# Antibody variants against Late endosomal/lysosomal adaptor and MAPK and MTOR activator 4

The antibody Fv covers a set of β-strands and their adjoining loops on Late endosomal/lysosomal adaptor and MAPK and MTOR activator 4 from Cucujiformia. The strands present tyrosines among small and aliphatic residues, while the loops are largely polar or charged.

Target: MDRPALPGQTGYLILNSEGAVLASGGDLDNDEKTAQTLQELIGLANDRLDSEAFEQGFRRLTITYDDHAYMVCLSNRKVYIIKRQIEVGE

Starting Fv: VH: QVQLVQSGAEVKKPGASVKVSCKASGYTSAYYMMHWVRQAPGQGLEWMGYIFPYFGSIKYNEKFKGKATMTSDTSASTAYMELSSLRSDDTAVYYCARGEIEEGYFVYWGQGTTVTVSS VL: DIVMTQSPSTLSASVGDRVTITCKASQSISLDLAWYQQKPGKAPKLLISDASNLQSGVPSRFSGSGSGTEFTLTISSLQPDDFATYFCQQDFSAPLTFGQGTKLEIK

The predicted pose of the binder on its target:
Amino acid sequence: MDRPALPGQTGYLILNSEGAVLASGGDLDNDEKTAQTLQELIGLANDRLDSEAFEQGFRRLTITYDDHAYMVCLSNRKVYIIKRQIEVGE
Amino acid sequence: QVQLVQSGAEVKKPGASVKVSCKASGYTSAYYMMHWVRQAPGQGLEWMGYIFPYFGSIKYNEKFKGKATMTSDTSASTAYMELSSLRSDDTAVYYCARGEIEEGYFVYWGQGTTVTVSS
Amino acid sequence: DIVMTQSPSTLSASVGDRVTITCKASQSISLDLAWYQQKPGKAPKLLISDASNLQSGVPSRFSGSGSGTEFTLTISSLQPDDFATYFCQQDFSAPLTFGQGTKLEIK
Repeated sequence: MDRPALPGQTGYLILNSEGAVLASGGDLDNDEKTAQTLQELIGLANDRLDSEAFEQGFRRLTITYDDHAYMVCLSNRKVYIIKRQIEVGE
Repeated sequence: QVQLVQSGAEVKKPGASVKVSCKASGYTSAYYMMHWVRQAPGQGLEWMGYIFPYFGSIKYNEKFKGKATMTSDTSASTAYMELSSLRSDDTAVYYCARGEIEEGYFVYWGQGTTVTVSS
Repeated sequence: DIVMTQSPSTLSASVGDRVTITCKASQSISLDLAWYQQKPGKAPKLLISDASNLQSGVPSRFSGSGSGTEFTLTISSLQPDDFATYFCQQDFSAPLTFGQGTKLEIK
């Protein structure tokens, strides 16, 4: 399963099948609050938008702010969260 | 093809140190975690920890904290694990290992480096 | 730490036999279990991930099942190449932990 390319990324979280932090680093090191928040959003997406999305292809959720973004990837019963910076301007 | 090639066997005396290398090819080593696993003679496997070079993050199994030091040289595509203050119970085969991405199970393994600590 | 306990420790069997190896976790690990094969002098080889996902290039006579605390590896018709030691490993929480191994010997 694909994850985002790392160049430009500033932090990561890897969650186990029940949402606990298995690994973390960069500016997301030990950020359990962000992990919990994103896991709740994943749960809502699975329950409300398409109840079969996980089995049939729901693979990514991106949350974009002005100066950073989170990319959430679902693969092999793990949740991969990558944070990247966005250059403001241009 | 992903390939992990480790340094050769080492024989050391108690109190010495040893640095095992793991050279990666077929991928960009900085972008993937590298795990270390040991296997004492006739024994099972023990996870020692990982290094994730791109983020500069390292996690040790608490059992090996203070014994093992993990580093990497991304320009040489090589991960290192140094064992300090060697004792006879550090005698083991030491493996580097990697998942396909950041999984907690290991698709790719080095061939192992035997470290023997004897008087 | 999650303790992984395998049974039996040693299993004697003949070519063609159906064999089953059991791995028990000290707490629920959901489906987060891998199986490895290891031959003397060699690194472990991943056979199965996530309890039941057969890895590419692994013969279909290998299968895995289970969830929660109890898991099995089954070889449906034992071949000469299958005599080895087998390990389970959980990736539910750090530290990652392995079972003590099951040595499969020719009868």

Every complex described here is a model, and every binding outcome is a prediction drawn from such models, not a measurement. Numbering is sequential along each chain. Binder residues are marked heavy or light, and all others belong to the target.

At the start, heavy M33, Y50, F52, F55 and S57 surround target Y12. CDR-H3 reaches toward N76 and Y80, and the light chain meets N16 to E18 and the basic pair R77 and K78. Each mutant is compared with the parent, the best design up to that point.

## Heavy Y31S and heavy E102L

Heavy Y31S with heavy E102L is expected to enhance affinity, and this mutant becomes the parent. In CDR-H1, the serine only grazes A5, where tyrosine lay against L6 and P7 and made a backbone hydrogen bond to R3. In CDR-H3, leucine gives up the glutamate's R3 salt bridge and I14 contact and rests on S75 and Y80. Light D50 gains a salt bridge to R77. A nonpolar neighbour may suit the Y80 ring, though neither mutation is tested alone.

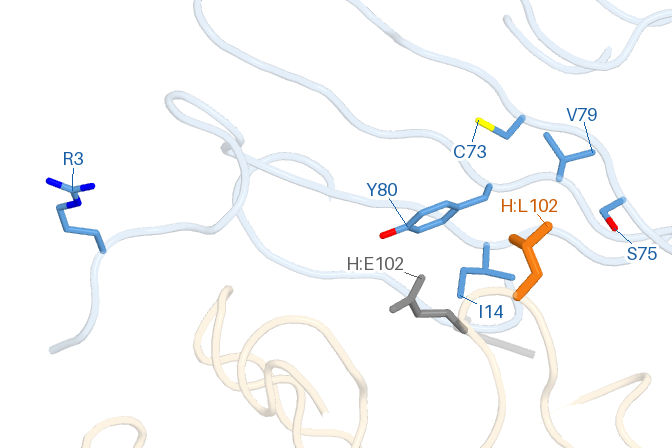
Heavy E102L near target R3, I14, S75 and Y80, with the old side chain gray, the new one orange and target residues blue. The close-ups each come from a single predicted structure, whose polar contacts are dashed; a bond that most other predictions lack is treated as absent in the text.

## Heavy Y54H and light L31D

Predicted affinity is lower with heavy Y54H and light L31D, so the parent stays. Histidine bonds to the Q9 backbone, replacing the tyrosine's Q9 packing and its hydrogen bond to the L6 backbone. Aspartate hardly reaches R77, which leucine had leaned against, and light D32 and D50 both lose their salt bridges to that arginine. Another acid may unsettle an already acidic cluster.

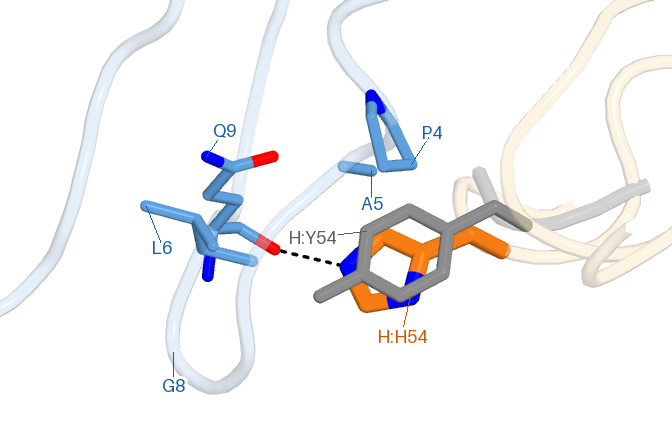
Heavy Y54H beside target L6, G8 and Q9.

## Heavy L102E and heavy E103T

The mutant carrying heavy L102E and E103T underperforms in silico and is set aside. The restored glutamate only brushes S75 and Y80, where leucine packed, and threonine loses the hydrogen bond from heavy E103 to N76. The bridge between light D50 and R77 also goes. This fits a nonpolar preference at heavy 102, although the threonine could share the cost.

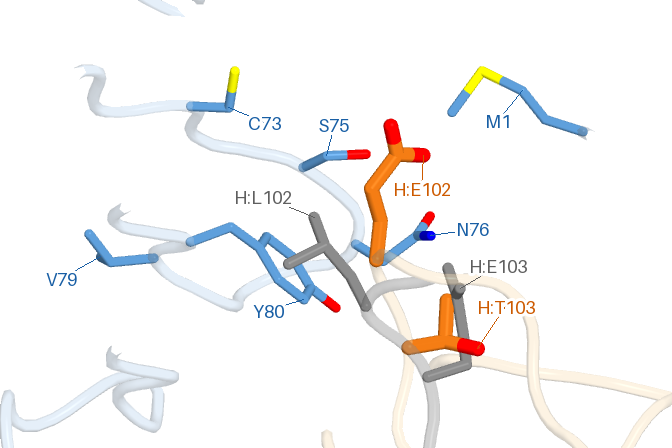
Heavy L102E and E103T near target S75, N76 and Y80.

## Light D32Q and light D91Y

With light D32Q and D91Y, the modelled interface deteriorates sharply, and neither is kept. In the parent, light D32 pairs with R77 and K78, while light D91 holds K78 through a salt bridge and a backbone hydrogen bond. The mutant cannot be placed reliably on the target, so its contacts are unknown. Removing two negative charges opposite a basic patch is a plausible cause.

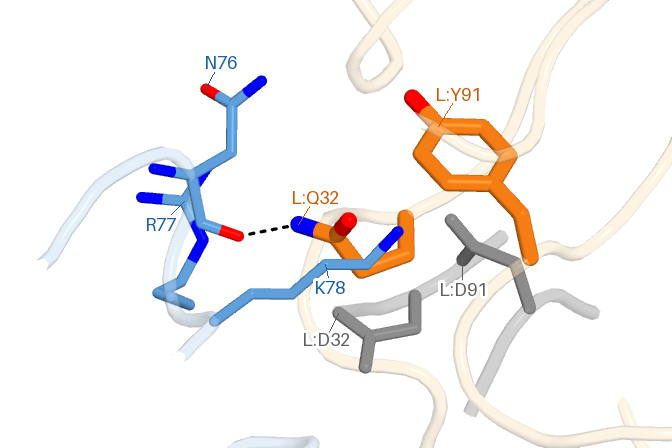
Light D32Q and D91Y with target N76, R77 and K78.

## Heavy I101L and light L31P

Heavy I101L plus light L31P is expected to reduce affinity greatly, leaving the parent in place. Heavy I101 had rested on Y80 and light L31 on R77, but no trustworthy binding arrangement emerges for their replacements. Proline restricts the backbone and may distort CDR-L1, although the altered branching at heavy 101 cannot be excluded.

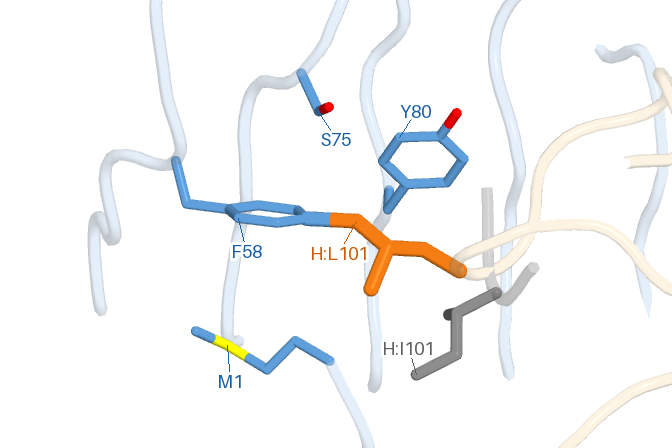
Heavy I101L near target S75 and Y80.

## Heavy Y50L and light F92M

Combining heavy Y50L with light F92M gives far lower predicted affinity, and both are dropped. The parent's tyrosine hydrogen-bonds to Y12 and touches A23, while its phenylalanine lies across N16 and E18. The model leaves the mutant's position uncertain. Leucine has no hydroxyl and methionine no flat ring, so either part of the interface could suffer.

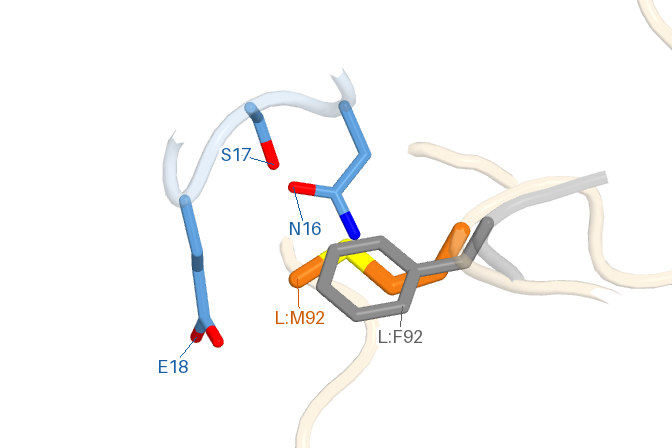
Light F92M beside target N16, S17 and E18.

## Heavy S31D and light L31K

Heavy S31D with light L31K underperforms the parent in silico and is not retained. Aspartate loses the serine's faint contact with A5, while lysine lies against R77 as leucine did. Heavy Y50 and light S30 gain hydrogen bonds, so the contacts do not readily explain the decline. A positive charge beside R77 may be unfavorable.

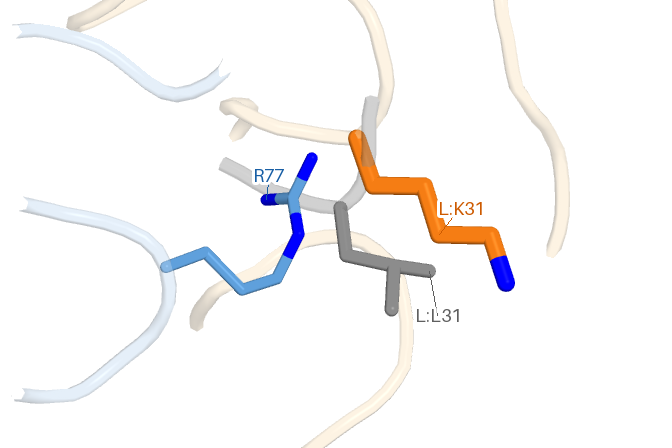
Light L31K next to target R77.

## Heavy Y54Q and light S30Q

Predicted affinity is essentially unchanged by heavy Y54Q and light S30Q, and the parent stands. Heavy Q54 hydrogen-bonds to Q9 in place of the tyrosine's L6 bond and Q9 packing. Light Q30 bonds to S17, which serine only skimmed. The new polar contacts may offset those lost, suggesting that a ring is dispensable at heavy 54.

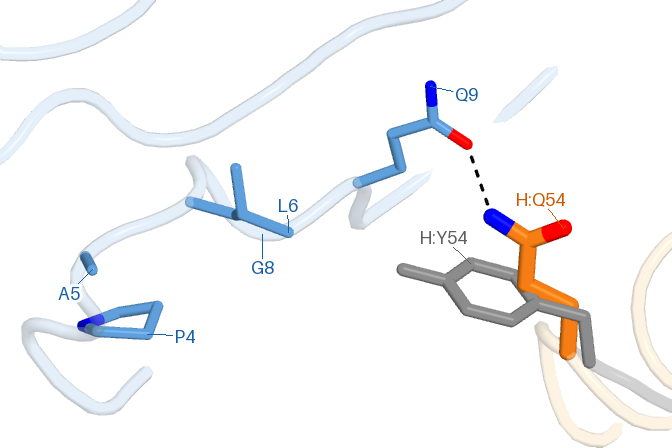
Heavy Y54Q near target L6, G8 and Q9.

## Light L31T and light D50E

The modelled interface deteriorates with light L31T and D50E, so neither carries forward. The smaller threonine retains little of the leucine's contact with R77. Glutamate settles against N76 and lacks the aspartate's R77 salt bridge, and light D32 loses its bridge to R77 too. Since the charges are unchanged, side-chain reach and shape appear to matter around this arginine.

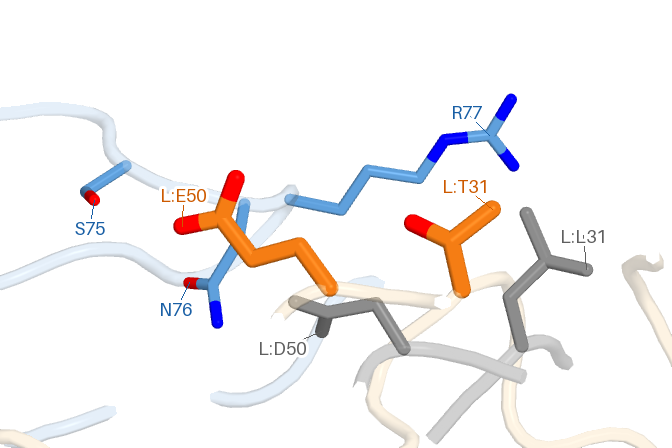
Light D50E and L31T with target S75, N76 and R77.

## Light L31D and light F92Y

Light L31D paired with light F92Y underperforms by a wide margin in silico, and the parent remains. This time aspartate keeps the R77 packing and adds a salt bridge, while tyrosine preserves the phenylalanine's contacts with N16 and E18. These contacts do not account for the loss. Stripping water from a new carboxylate or hydroxyl is one possible hidden cost.

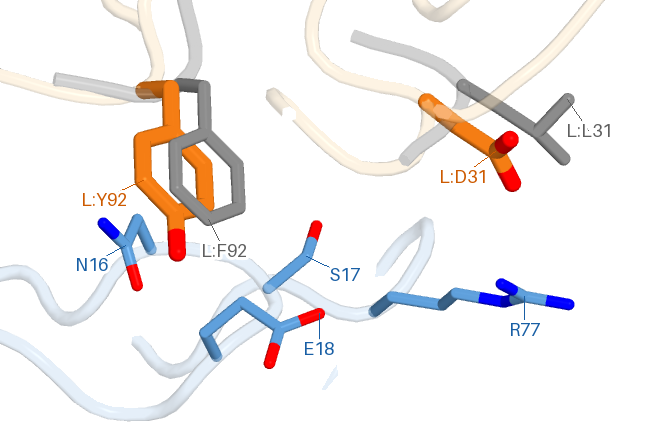
Light F92Y and L31D with target N16, S17, E18 and R77.

## Heavy G56N and heavy G104L

With heavy G56N and G104L, the modelled interface improves, and both pass into the new parent. Neither glycine had a lasting target contact. The asparagine still has none, but the CDR-H3 leucine now meets L22, plausibly burying nonpolar strand surface. In CDR-H2, heavy Y50 and S57 gain packing against Y12, and heavy K59 forms a salt bridge with D29. The asparagine may therefore contribute indirectly through loop shape.

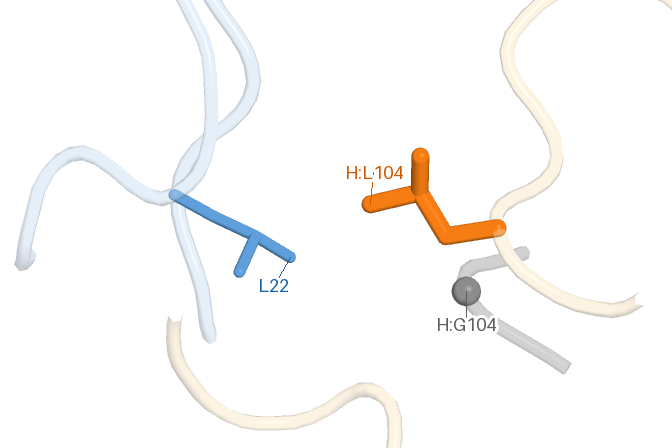
Heavy G104L beside target L22.

## Heavy Y32L and heavy F55N

Predicted affinity is much lower for heavy Y32L with F55N, and the mutant is discarded. Heavy F55 had covered Q9, T10, G11 and Y12, whereas heavy Y32 made no consistent contact. Modelling yields no dependable complex for the mutant. A small amide may cover that stretch poorly, or the lost tyrosine may have supported the antibody's own loops.

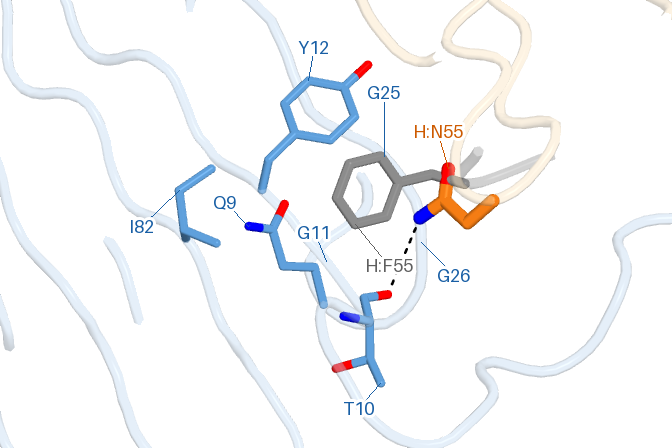
Heavy F55N near target Q9, T10, G11 and Y12.

## Heavy F55W and light L31R

Together, heavy F55W and light L31R are expected to reduce affinity, so the parent is kept. Tryptophan holds the Q9 to Y12 contacts and adds G26, but heavy Y50 and S57 stop packing against Y12, perhaps displaced by the larger ring. Arginine retains the leucine's R77 contact and adds a backbone hydrogen bond, yet it also brings two positive charges close together.

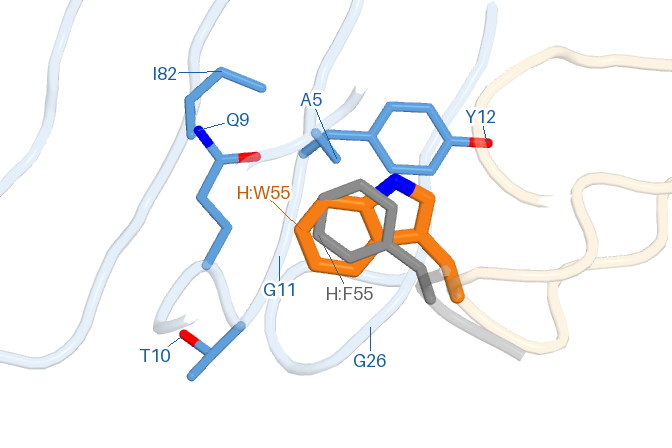
Heavy F55W with target Q9 to Y12 and G26.

## Heavy S29F and heavy I101G

The mutant with heavy S29F and I101G outperforms in silico and takes over as parent. Neither position holds a persistent target contact immediately before or after the change. Elsewhere, heavy Y50 gains a hydrogen bond to the S24 backbone and heavy L102 loses contact with I14. Direct contacts leave the gain unexplained, and a change in how CDR-H1 or CDR-H3 sits is only a possibility.

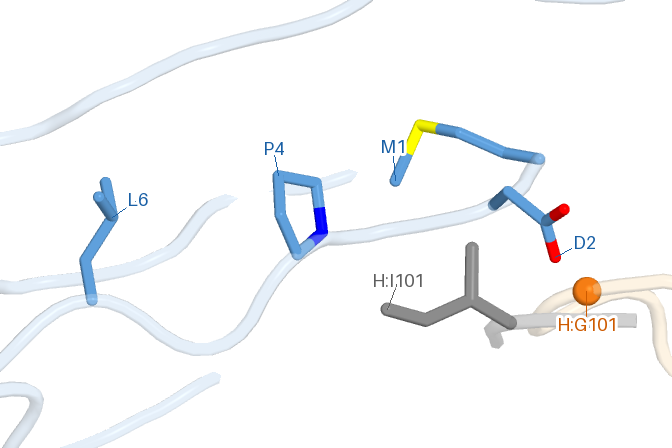
Heavy I101G with target M1, D2, P4 and L6.

## Heavy F55Y and heavy Y105W

Heavy F55Y with Y105W performs on a par with the parent in silico and is not adopted. Tyrosine keeps the Q9 to Y12 packing, reaches A5 and hydrogen-bonds to Q9. Tryptophan just brushes N76 from a position that had no stable contact in the parent. Heavy S31 also engages P4 and A5, so added contacts need not raise predicted affinity.

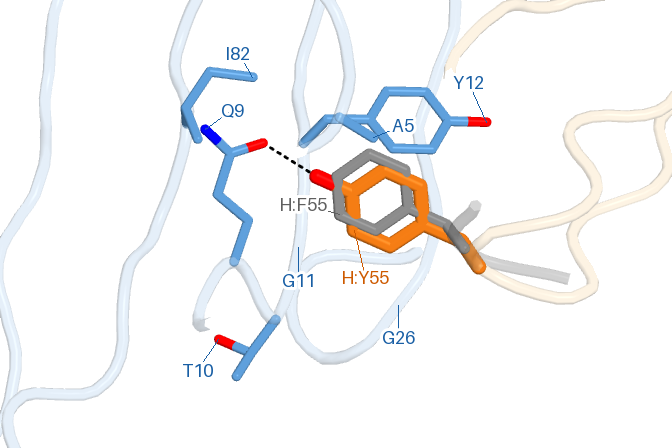
Heavy F55Y beside target A5 and Q9 to Y12.

## Heavy F55T and light D91L

Heavy F55T and light D91L make the modelled interface deteriorate severely, and both are rejected. Threonine leaves the Q9 to Y12 stretch for G25 and G26, while heavy Y50 and S57 lose contacts with Y12. Leucine cannot replace the aspartate's salt bridge and scarcely reaches K78. Both regions are disturbed, so the cost cannot be assigned to one mutation.

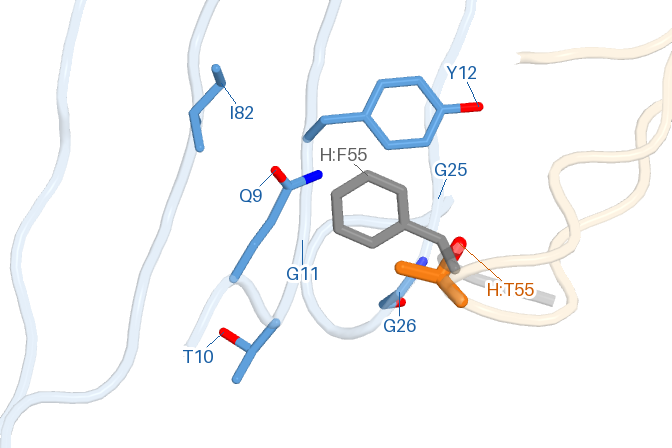
Heavy F55T near target Y12, G25 and G26.

## Heavy F55L and heavy L102F

With heavy F55L and L102F, predicted affinity holds about level, and the parent is unchanged. Leucine covers Q9 to Y12 as the ring did, suggesting that nonpolar bulk matters more there than aromaticity. Heavy F102 keeps the Y80 contact and adds M1 and I14, with no evident net benefit for the pair.

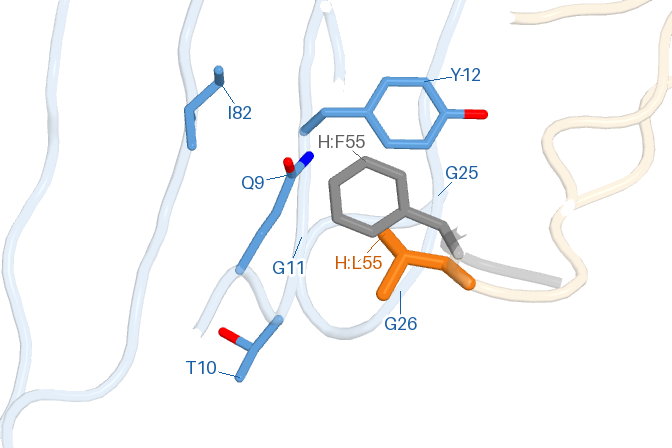
Heavy F55L with target Q9, T10, G11 and Y12.

## The resulting Fv and the target's preferences

The best design overall is the heavy S29F and I101G mutant, which also inherits heavy Y31S, G56N, E102L and G104L and keeps the starting light chain. It far outperforms the start in silico, and its interface is modelled with confidence.

Final Fv: VH: QVQLVQSGAEVKKPGASVKVSCKASGYTFASYMMHWVRQAPGQGLEWMGYIFPYFNSIKYNEKFKGKATMTSDTSASTAYMELSSLRSDDTAVYYCARGEGLELYFVYWGQGTTVTVSS VL: DIVMTQSPSTLSASVGDRVTITCKASQSISLDLAWYQQKPGKAPKLLISDASNLQSGVPSRFSGSGSGTEFTLTISSLQPDDFATYFCQQDFSAPLTFGQGTKLEIK

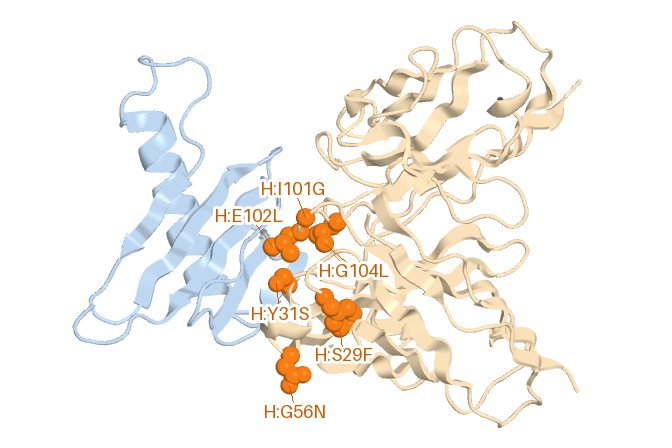
The whole final complex, with the target pale blue, the binder pale orange and side chains that differ from the start as orange spheres.

Because the mutations come in pairs, preferences at single positions are inferences. Around target Y12, the predictions favor packing from heavy M33 and F52, with hydroxyl groups at heavy Y50 and S57 for hydrogen bonding. Heavy 55 suits phenylalanine, tyrosine or leucine over Q9 to Y12, whereas mutants with tryptophan fare worse and those with asparagine or threonine much worse. In CDR-H3, the models favor nonpolar side chains at heavy 102 against Y80 and heavy 104 against L22, and they accept glycine at heavy 101.

Opposite R77 and K78, the predictions favor aspartates at light 32, 50 and 91, flanked by light L31 against R77 and light F92 across N16 and E18. They argue against neutralizing that acidic cluster, lengthening light D50, or replacing light L31 with a charged residue, threonine or proline.